Researcher: A glutamate set in a proline-rich loop marks this site on the DUF59 domain-containing protein from Actinomadura sp. KC216. The binder is a 94-residue miniprotein.

Target: MTRESVLETLRDCYDPEIPVNVVDLGLVHDVRVTAGRVRVLMTLTSRFCPMAEHMANEVRERLVALDGVAGAEVELVWDPPWTPARMTDAGRRELGMK

Starting binder: GEEEEEEEEEEEKAKRVLKLMKKTAKYYSKFAKKYPNSKSGKLKKKAAKIISKAIRRAKKNPKEYKKYAKELKKEMEEHPSFQGFLLVLLYLLQ

Backbone model:
């Protein structure tokens, strides 16, 4: 189980407010894989999202379902606040920004 | 000249704003169907209707797209969970 496979899984996870995956929105700050345990540090596009805990739990469940994962933790952080400048070119294309 | 270039630039901005609104309304409608009893689902159902109104107005009078986008922002900003969407909208209006 690799850091790359974790990132590919995260590309299937979407922000509750914007129809773009969390990687292409630039929401993922850090991914660590150690001895089969995965830690993801990420944010969302709004700190006031009522689905924040649900989304974090959904991400965690998807990671735990990967082969070779003994455990997964997802930590949501809110500083610095997200801005559209963090999006990848692919995310911008999804929204018609380019 | 310059007048033609500015008009073409404004037309492209109107198309990008319209595309964002269409994708968002569709997403919120699907989200509301998936989570119909949640607070977020109910909010998104209402937001999808508001965005759809802005879409219809922008299609009818594309030169006024900034006005309709600003009115949309005013209606949606009451609930701070839409901050991300509104930031993208503002980014496009610059």
């Amino acid at each position: 189980m690799t850091r790359e496979s974790v990132l590919e899984t995260l590309r299937d996870c979407y922000d509750p407010e914007i129809p773009v995956n969390v990687v292409d929105l630039g929401l993922v700050h850090d991914v660590r894989v150690t001895a089969g345990r995965v830690r993801v540090l990420m944010t969302l596009t709004s700190r006031f999202c009522p689905m924040a805990e649900h989304m974090a739990n959904e991400v965690r469940e998807r990671l735990v379902a990967l082969d070779g994962v003994a455990g997964a933790e997802v930590e949501l952080v809110w500083d610095p606040p997200w801005t559209p400048a963090r999006m990848t070119d692919a995310g911008r294309r999804e929204l018609g920004m380019k | 000249g310059e007048e033609e270039e500015e008009e073409e630039e404004e037309e492209e901005k109107a198309k990008r704003v319209l595309k964002l609104m269409k994708k968002t309304a569709k997403y919120y409608s699907k989200f509301a169907k998936k989570y119909p009893n949640s607070k977020s689902g109910k909010l998104k159902k209402k937001a999808a209707k508001i965005i759809s109104k802005a879409i219809r107005r922008a299609k009818k009078n594309p030169k006024e797209y900034k006005k309709y986008a600003k009115e949309l922002k005013k209606e949606m900003e009451e609930h701070p969970s839409f901050q991300g969407f509104l930031l993208v909208l503002l980014y496009l209006l610059q």

Modeller: All structures and binding effects here are computed estimates that only experiments could confirm. Each variant is compared with the parent, the best binder so far.

Researcher: What does Y27H do in the binder's first helix?

Modeller: The predicted effect is negative. Tyr27 hydrogen-bonds to the target's Asp15 backbone and lies against its Glu17, Ile18 and Pro19. Histidine keeps that bond and adds one to the Pro16 backbone, but stops packing on Glu17. The smaller ring probably covers this loop less well.

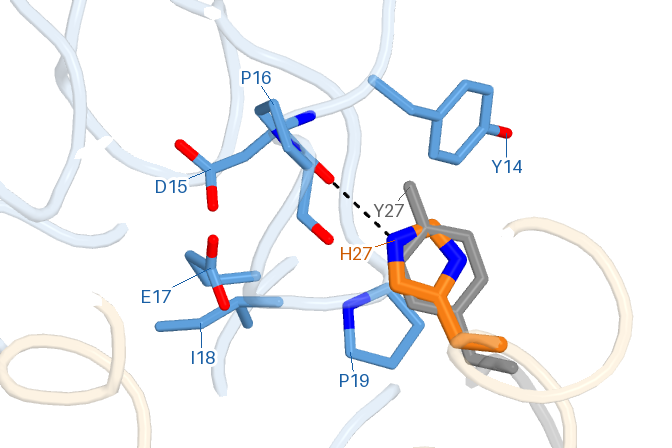
Y27H beside target residues Tyr14 to Pro19, with the old side chain gray, the new one orange and the target blue. Each close-up shows one of several predicted models, with close polar atoms joined by dashes; the description keeps to bonds found in a majority of the models.

Researcher: And R16N, earlier in that helix?

Modeller: Predicted affinity is essentially unchanged. Arg16 only grazes the target's Leu95, Gly96 and Met97. Asparagine rests on Gly96 and hydrogen-bonds to its backbone, with no net benefit, so the parent stays.

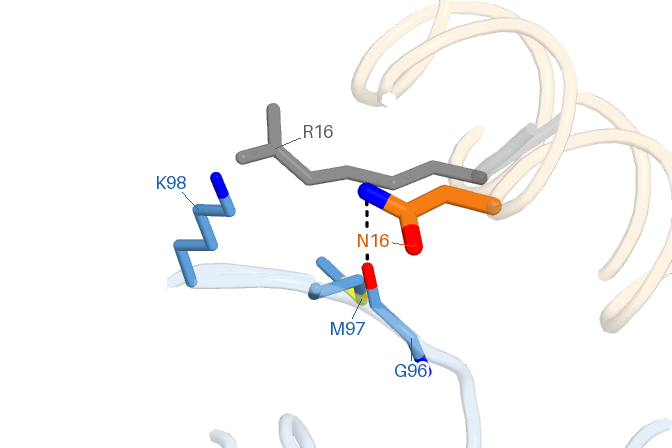
R16N near the target's Gly96, Met97 and Lys98.

Researcher: What about Y27I/F82Y?

Modeller: This is expected to be a much weaker binder, with no reliable docked arrangement. Isoleucine lacks Tyr27's ring and hydroxyl, while loop residue Phe82 only brushed the target's Glu17. Their separate effects are unknown.

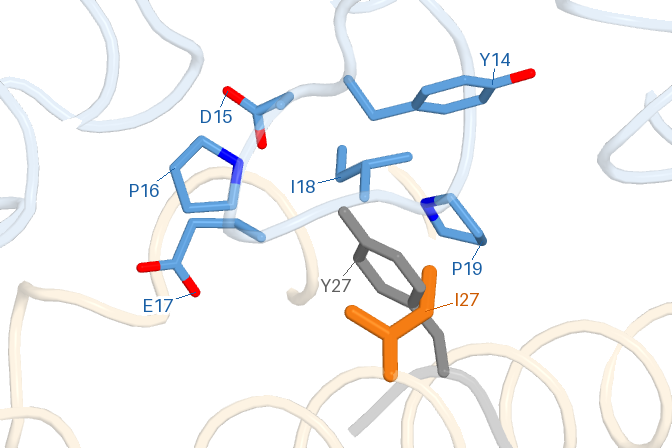
Y27I with target residues Tyr14 to Pro19.

Researcher: How does Y27V fare?

Modeller: The modelled interface deteriorates sharply. Of tyrosine's partners on the target, valine reaches only Pro19, and the Asp15 hydrogen bond is gone. The position seems to need both reach and a hydrogen-bond donor.

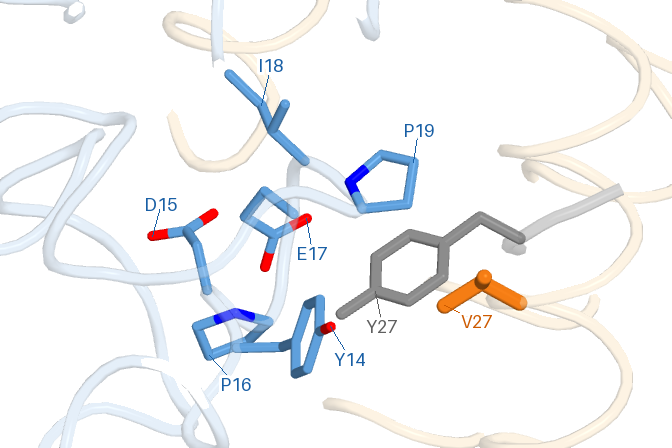
Y27V with target residues Tyr14 to Pro19.

Researcher: What happens with Y35I/F85K?

Modeller: The predicted effect is strongly negative, and the binder's placement becomes uncertain. Loop residue Tyr35 lay on the target's Met51 and hydrogen-bonded to its His54, a bond isoleucine's side chain cannot make. Phe85, in helix 4, only skimmed the target's Glu17 and Ile18. Either mutation could be responsible.

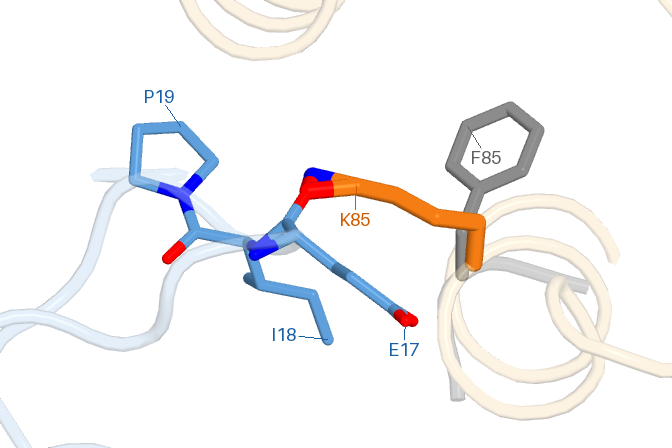
F85K near the target's Glu17, Ile18 and Pro19.

Researcher: And R16F/F31W, both in helix 1?

Modeller: The pair is expected to reduce affinity greatly. Phe16 settles on the target's Gly96, and Trp31 meets its Pro16 and Met51 as Phe31 did. The binder's Val88 loses the target's Met97, but the contacts don't explain so large a drop.

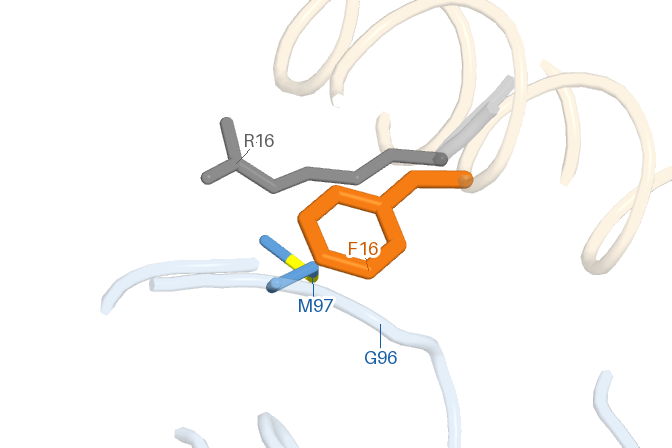
R16F near the target's Gly96 and Met97.

Researcher: What does K44A/F82G do?

Modeller: The modelled interface deteriorates badly. Lys44, in helix 2, forms a salt bridge with the target's Glu17, whereas alanine makes no lasting contact. Gly82 gains a backbone hydrogen bond to Glu17, but the binder's Pro80 leaves the target's Ser46 and Phe48. Lost charge pairing and a more flexible loop may both contribute.

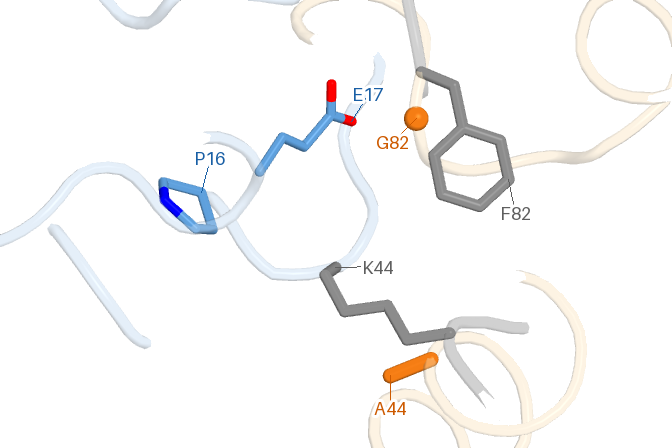
K44A/F82G near the target's Pro16 and Glu17.

Researcher: How about S81E/L92M?

Modeller: This is expected to be a stronger binder, and it becomes the parent. Loop residue Ser81 had only glancing contacts, while glutamate packs on the target's Pro50, despite lying near the like-charged Glu17. In helix 4, Met92 meets the target's Met97 as leucine did. Added packing may help, but neither mutation can be credited alone.

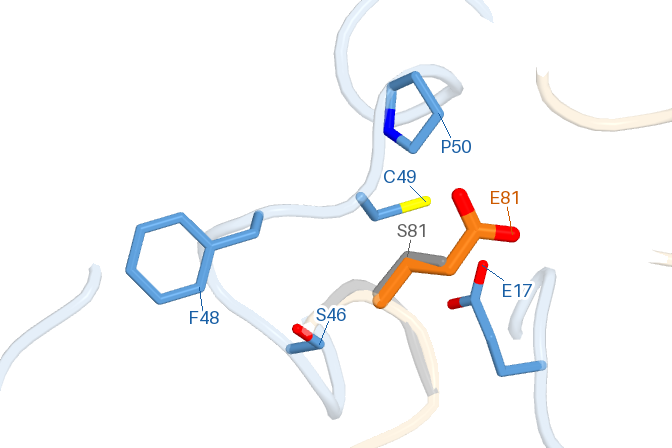
S81E among the target's Glu17, Ser46, Phe48, Cys49 and Pro50.

Researcher: What does K19Y/Y28K do in helix 1?

Modeller: Its predicted effect is negative. Tyr19 lies on the target's Leu95 and Gly96 but gives up lysine's hydrogen bond to the Arg93 backbone. Lys28 keeps Tyr28's bond to the target's Glu17 backbone and trades ring packing for a salt bridge. The binder's Tyr35 also loses its Met51 packing and His54 bond, so the losses may outweigh the new charge pair.

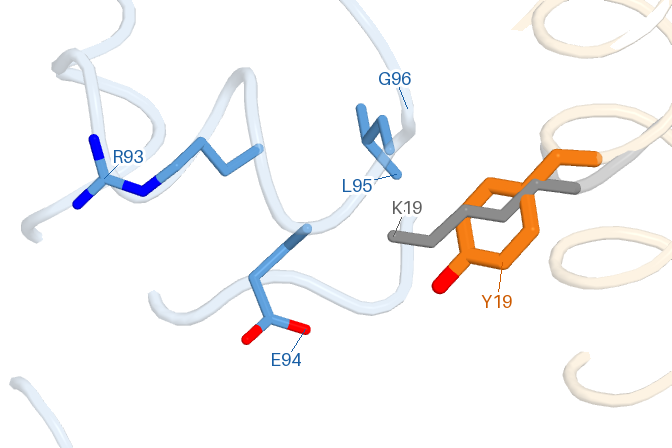
K19Y beside the target's Arg93, Glu94, Leu95 and Gly96.

Researcher: And T24K, in the same helix?

Modeller: It is expected to reduce affinity substantially. Thr24 has no consistent partner, while lysine reaches the target's Glu17 and bonds to its backbone. However, the binder's Lys19 and Leu20 lose their contacts with the target's Arg93, Gly96 and Leu95. Accommodating the long side chain may shift the helix.

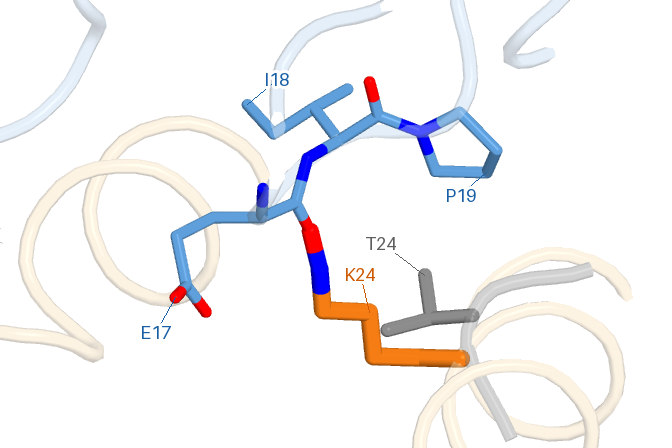
T24K near the target's Glu17, Ile18 and Pro19.

Researcher: What about its neighbour, with K23Q?

Modeller: The predicted effect is neutral, so the parent stays. Lys23 packs on the target's Pro19 and Glu94 and forms a salt bridge with the latter. Glutamine bonds to the Glu94 backbone instead, suggesting that this charge pair is dispensable.

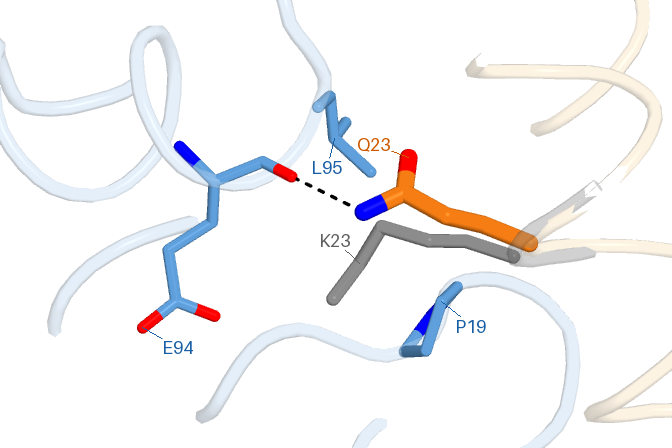
K23Q near the target's Pro19, Glu94 and Leu95.

Researcher: How does L20E/P80W fare?

Modeller: A much weaker binder is expected. Glu20 still touches the target's Leu95, but puts a charge against a hydrophobic side chain. Trp80 retains contact with the target's Phe48 while losing Pro80's backbone bond to Ser46, which nearby binder residues take over. Either the charge or the loss of proline's rigidity could be costly.

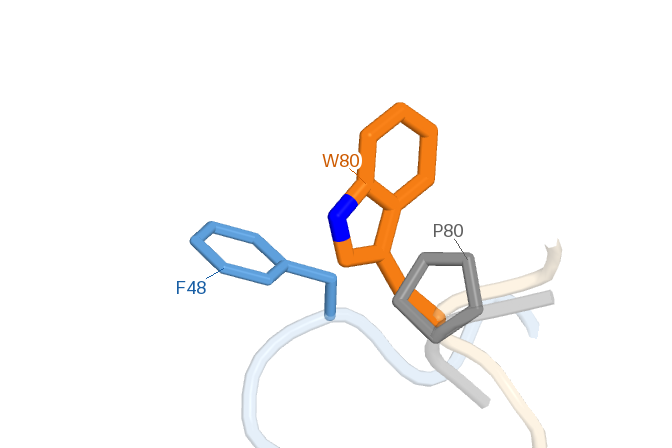
P80W beside the target's Phe48.

Researcher: What does Y91E do in helix 4?

Modeller: The modelled interface improves, and this variant becomes the parent. Tyr91 rested on the target's Pro84. Glutamate instead forms a salt bridge with its Arg92 and packs on its Met97. That complementary charge plausibly explains the gain, even though the binder's Lys23 loses its salt bridge to the target's Glu94.

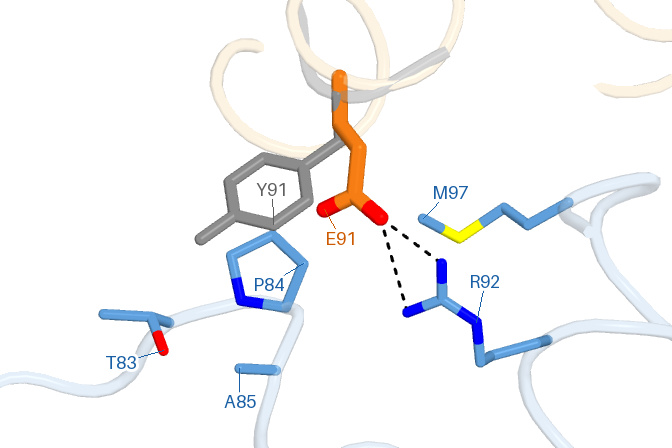
Y91E among the target's Thr83, Pro84, Ala85, Arg92 and Met97.

Researcher: And K23R?

Modeller: Expected affinity stays about level, and the parent is kept. Lys23 now lies against the target's Pro19, Glu94 and Leu95. Arginine restores the Glu94 salt bridge and bonds to the Pro19 backbone, but gives up packing on Glu94 and Leu95. As with glutamine, the position appears tolerant of long polar side chains.

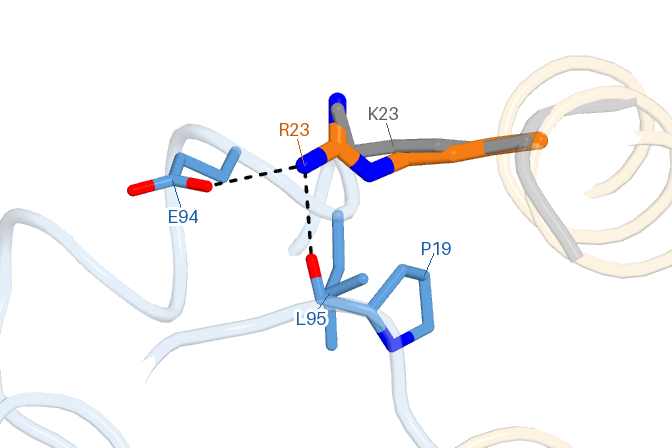
K23R near the target's Pro19, Glu94 and Leu95.

Researcher: What happens with E81F?

Modeller: It is expected to reduce affinity. Phenylalanine removes the like charge near the target's Glu17 and covers its Phe48 as well as Pro50. Yet the binder's Phe31 leaves the target's Pro16, and Tyr35 loses its packing on the target's His54 and its bond to Glu58. The ring may improve the local fit by displacing the binder elsewhere.

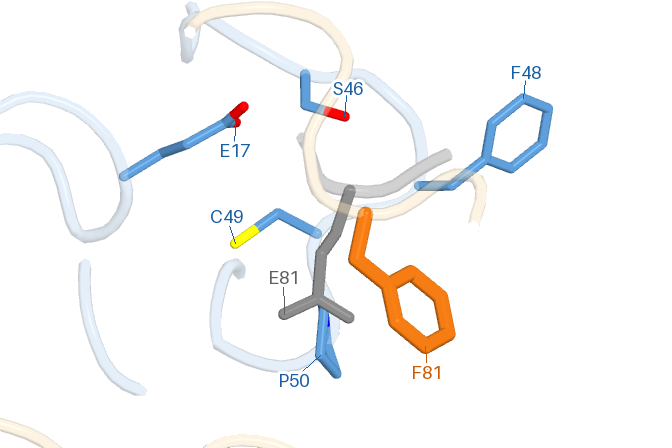
E81F among the target's Glu17, Ser46, Phe48, Cys49 and Pro50.

Researcher: And Y27I/L87H?

Modeller: The predicted effect is heavily negative. Ile27 touches only the target's Pro19, losing Asp15, Glu17 and Ile18. In helix 4, His87 keeps leucine's contact with the target's Pro84 and adds Thr83. The resemblance to Y27V points to position 27, though the mutations aren't separated.

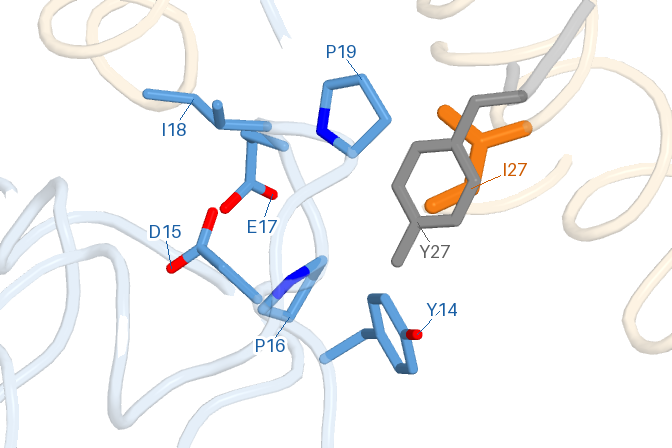
Y27I with target residues Tyr14 to Pro19.

Researcher: Which design comes out best overall?

Modeller: The one carrying S81E/Y91E/L92M. It has a confidently modelled interface and is expected to be a stronger binder than the starting design.

Final binder: GEEEEEEEEEEEKAKRVLKLMKKTAKYYSKFAKKYPNSKSGKLKKKAAKIISKAIRRAKKNPKEYKKYAKELKKEMEEHPEFQGFLLVLLEMLQ

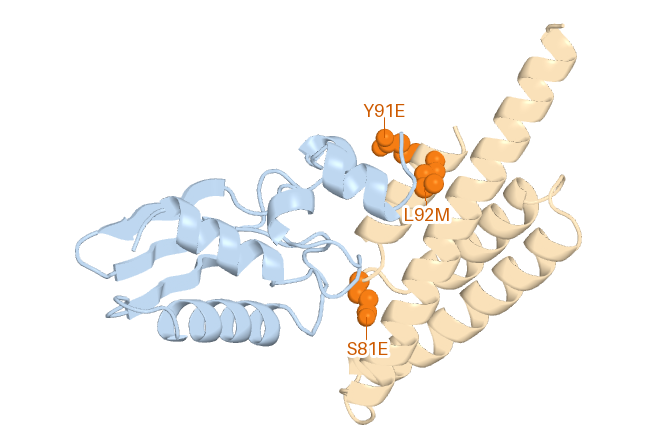
The final complex, with the target pale blue, the binder pale orange and the side chains changed from the start as orange spheres.

Researcher: What does this target want from a binder?

Modeller: The predictions favor a large aromatic hydrogen-bond donor at binder position 27, with tyrosine spanning the target's Asp15 to Pro19 loop. They also favor an acidic residue at 91, facing the target's Arg92. Glu81 and Met92 are supported as a pair.

Other contacts look worth preserving, though their individual value is untested. The binder's Tyr28 and Lys44 hold the target's Glu17, while Phe31 and Tyr35 cover its Met51, with Tyr35 also bonding to His54 and Glu58. Binder Pro80 meets the target's Ser46 and Phe48, and Lys19 and Leu20 engage its Arg93 to Gly96 stretch. On helix 4, Leu87 and Val88 provide hydrophobic contact with the target's Pro84.

Binder position 16 accepts arginine or asparagine, and 23 accepts lysine, glutamine or arginine. The predictions disfavor smaller side chains at 27, lysine at 24 and phenylalanine at 81. At those last two positions, a new local contact comes with the loss of established ones elsewhere.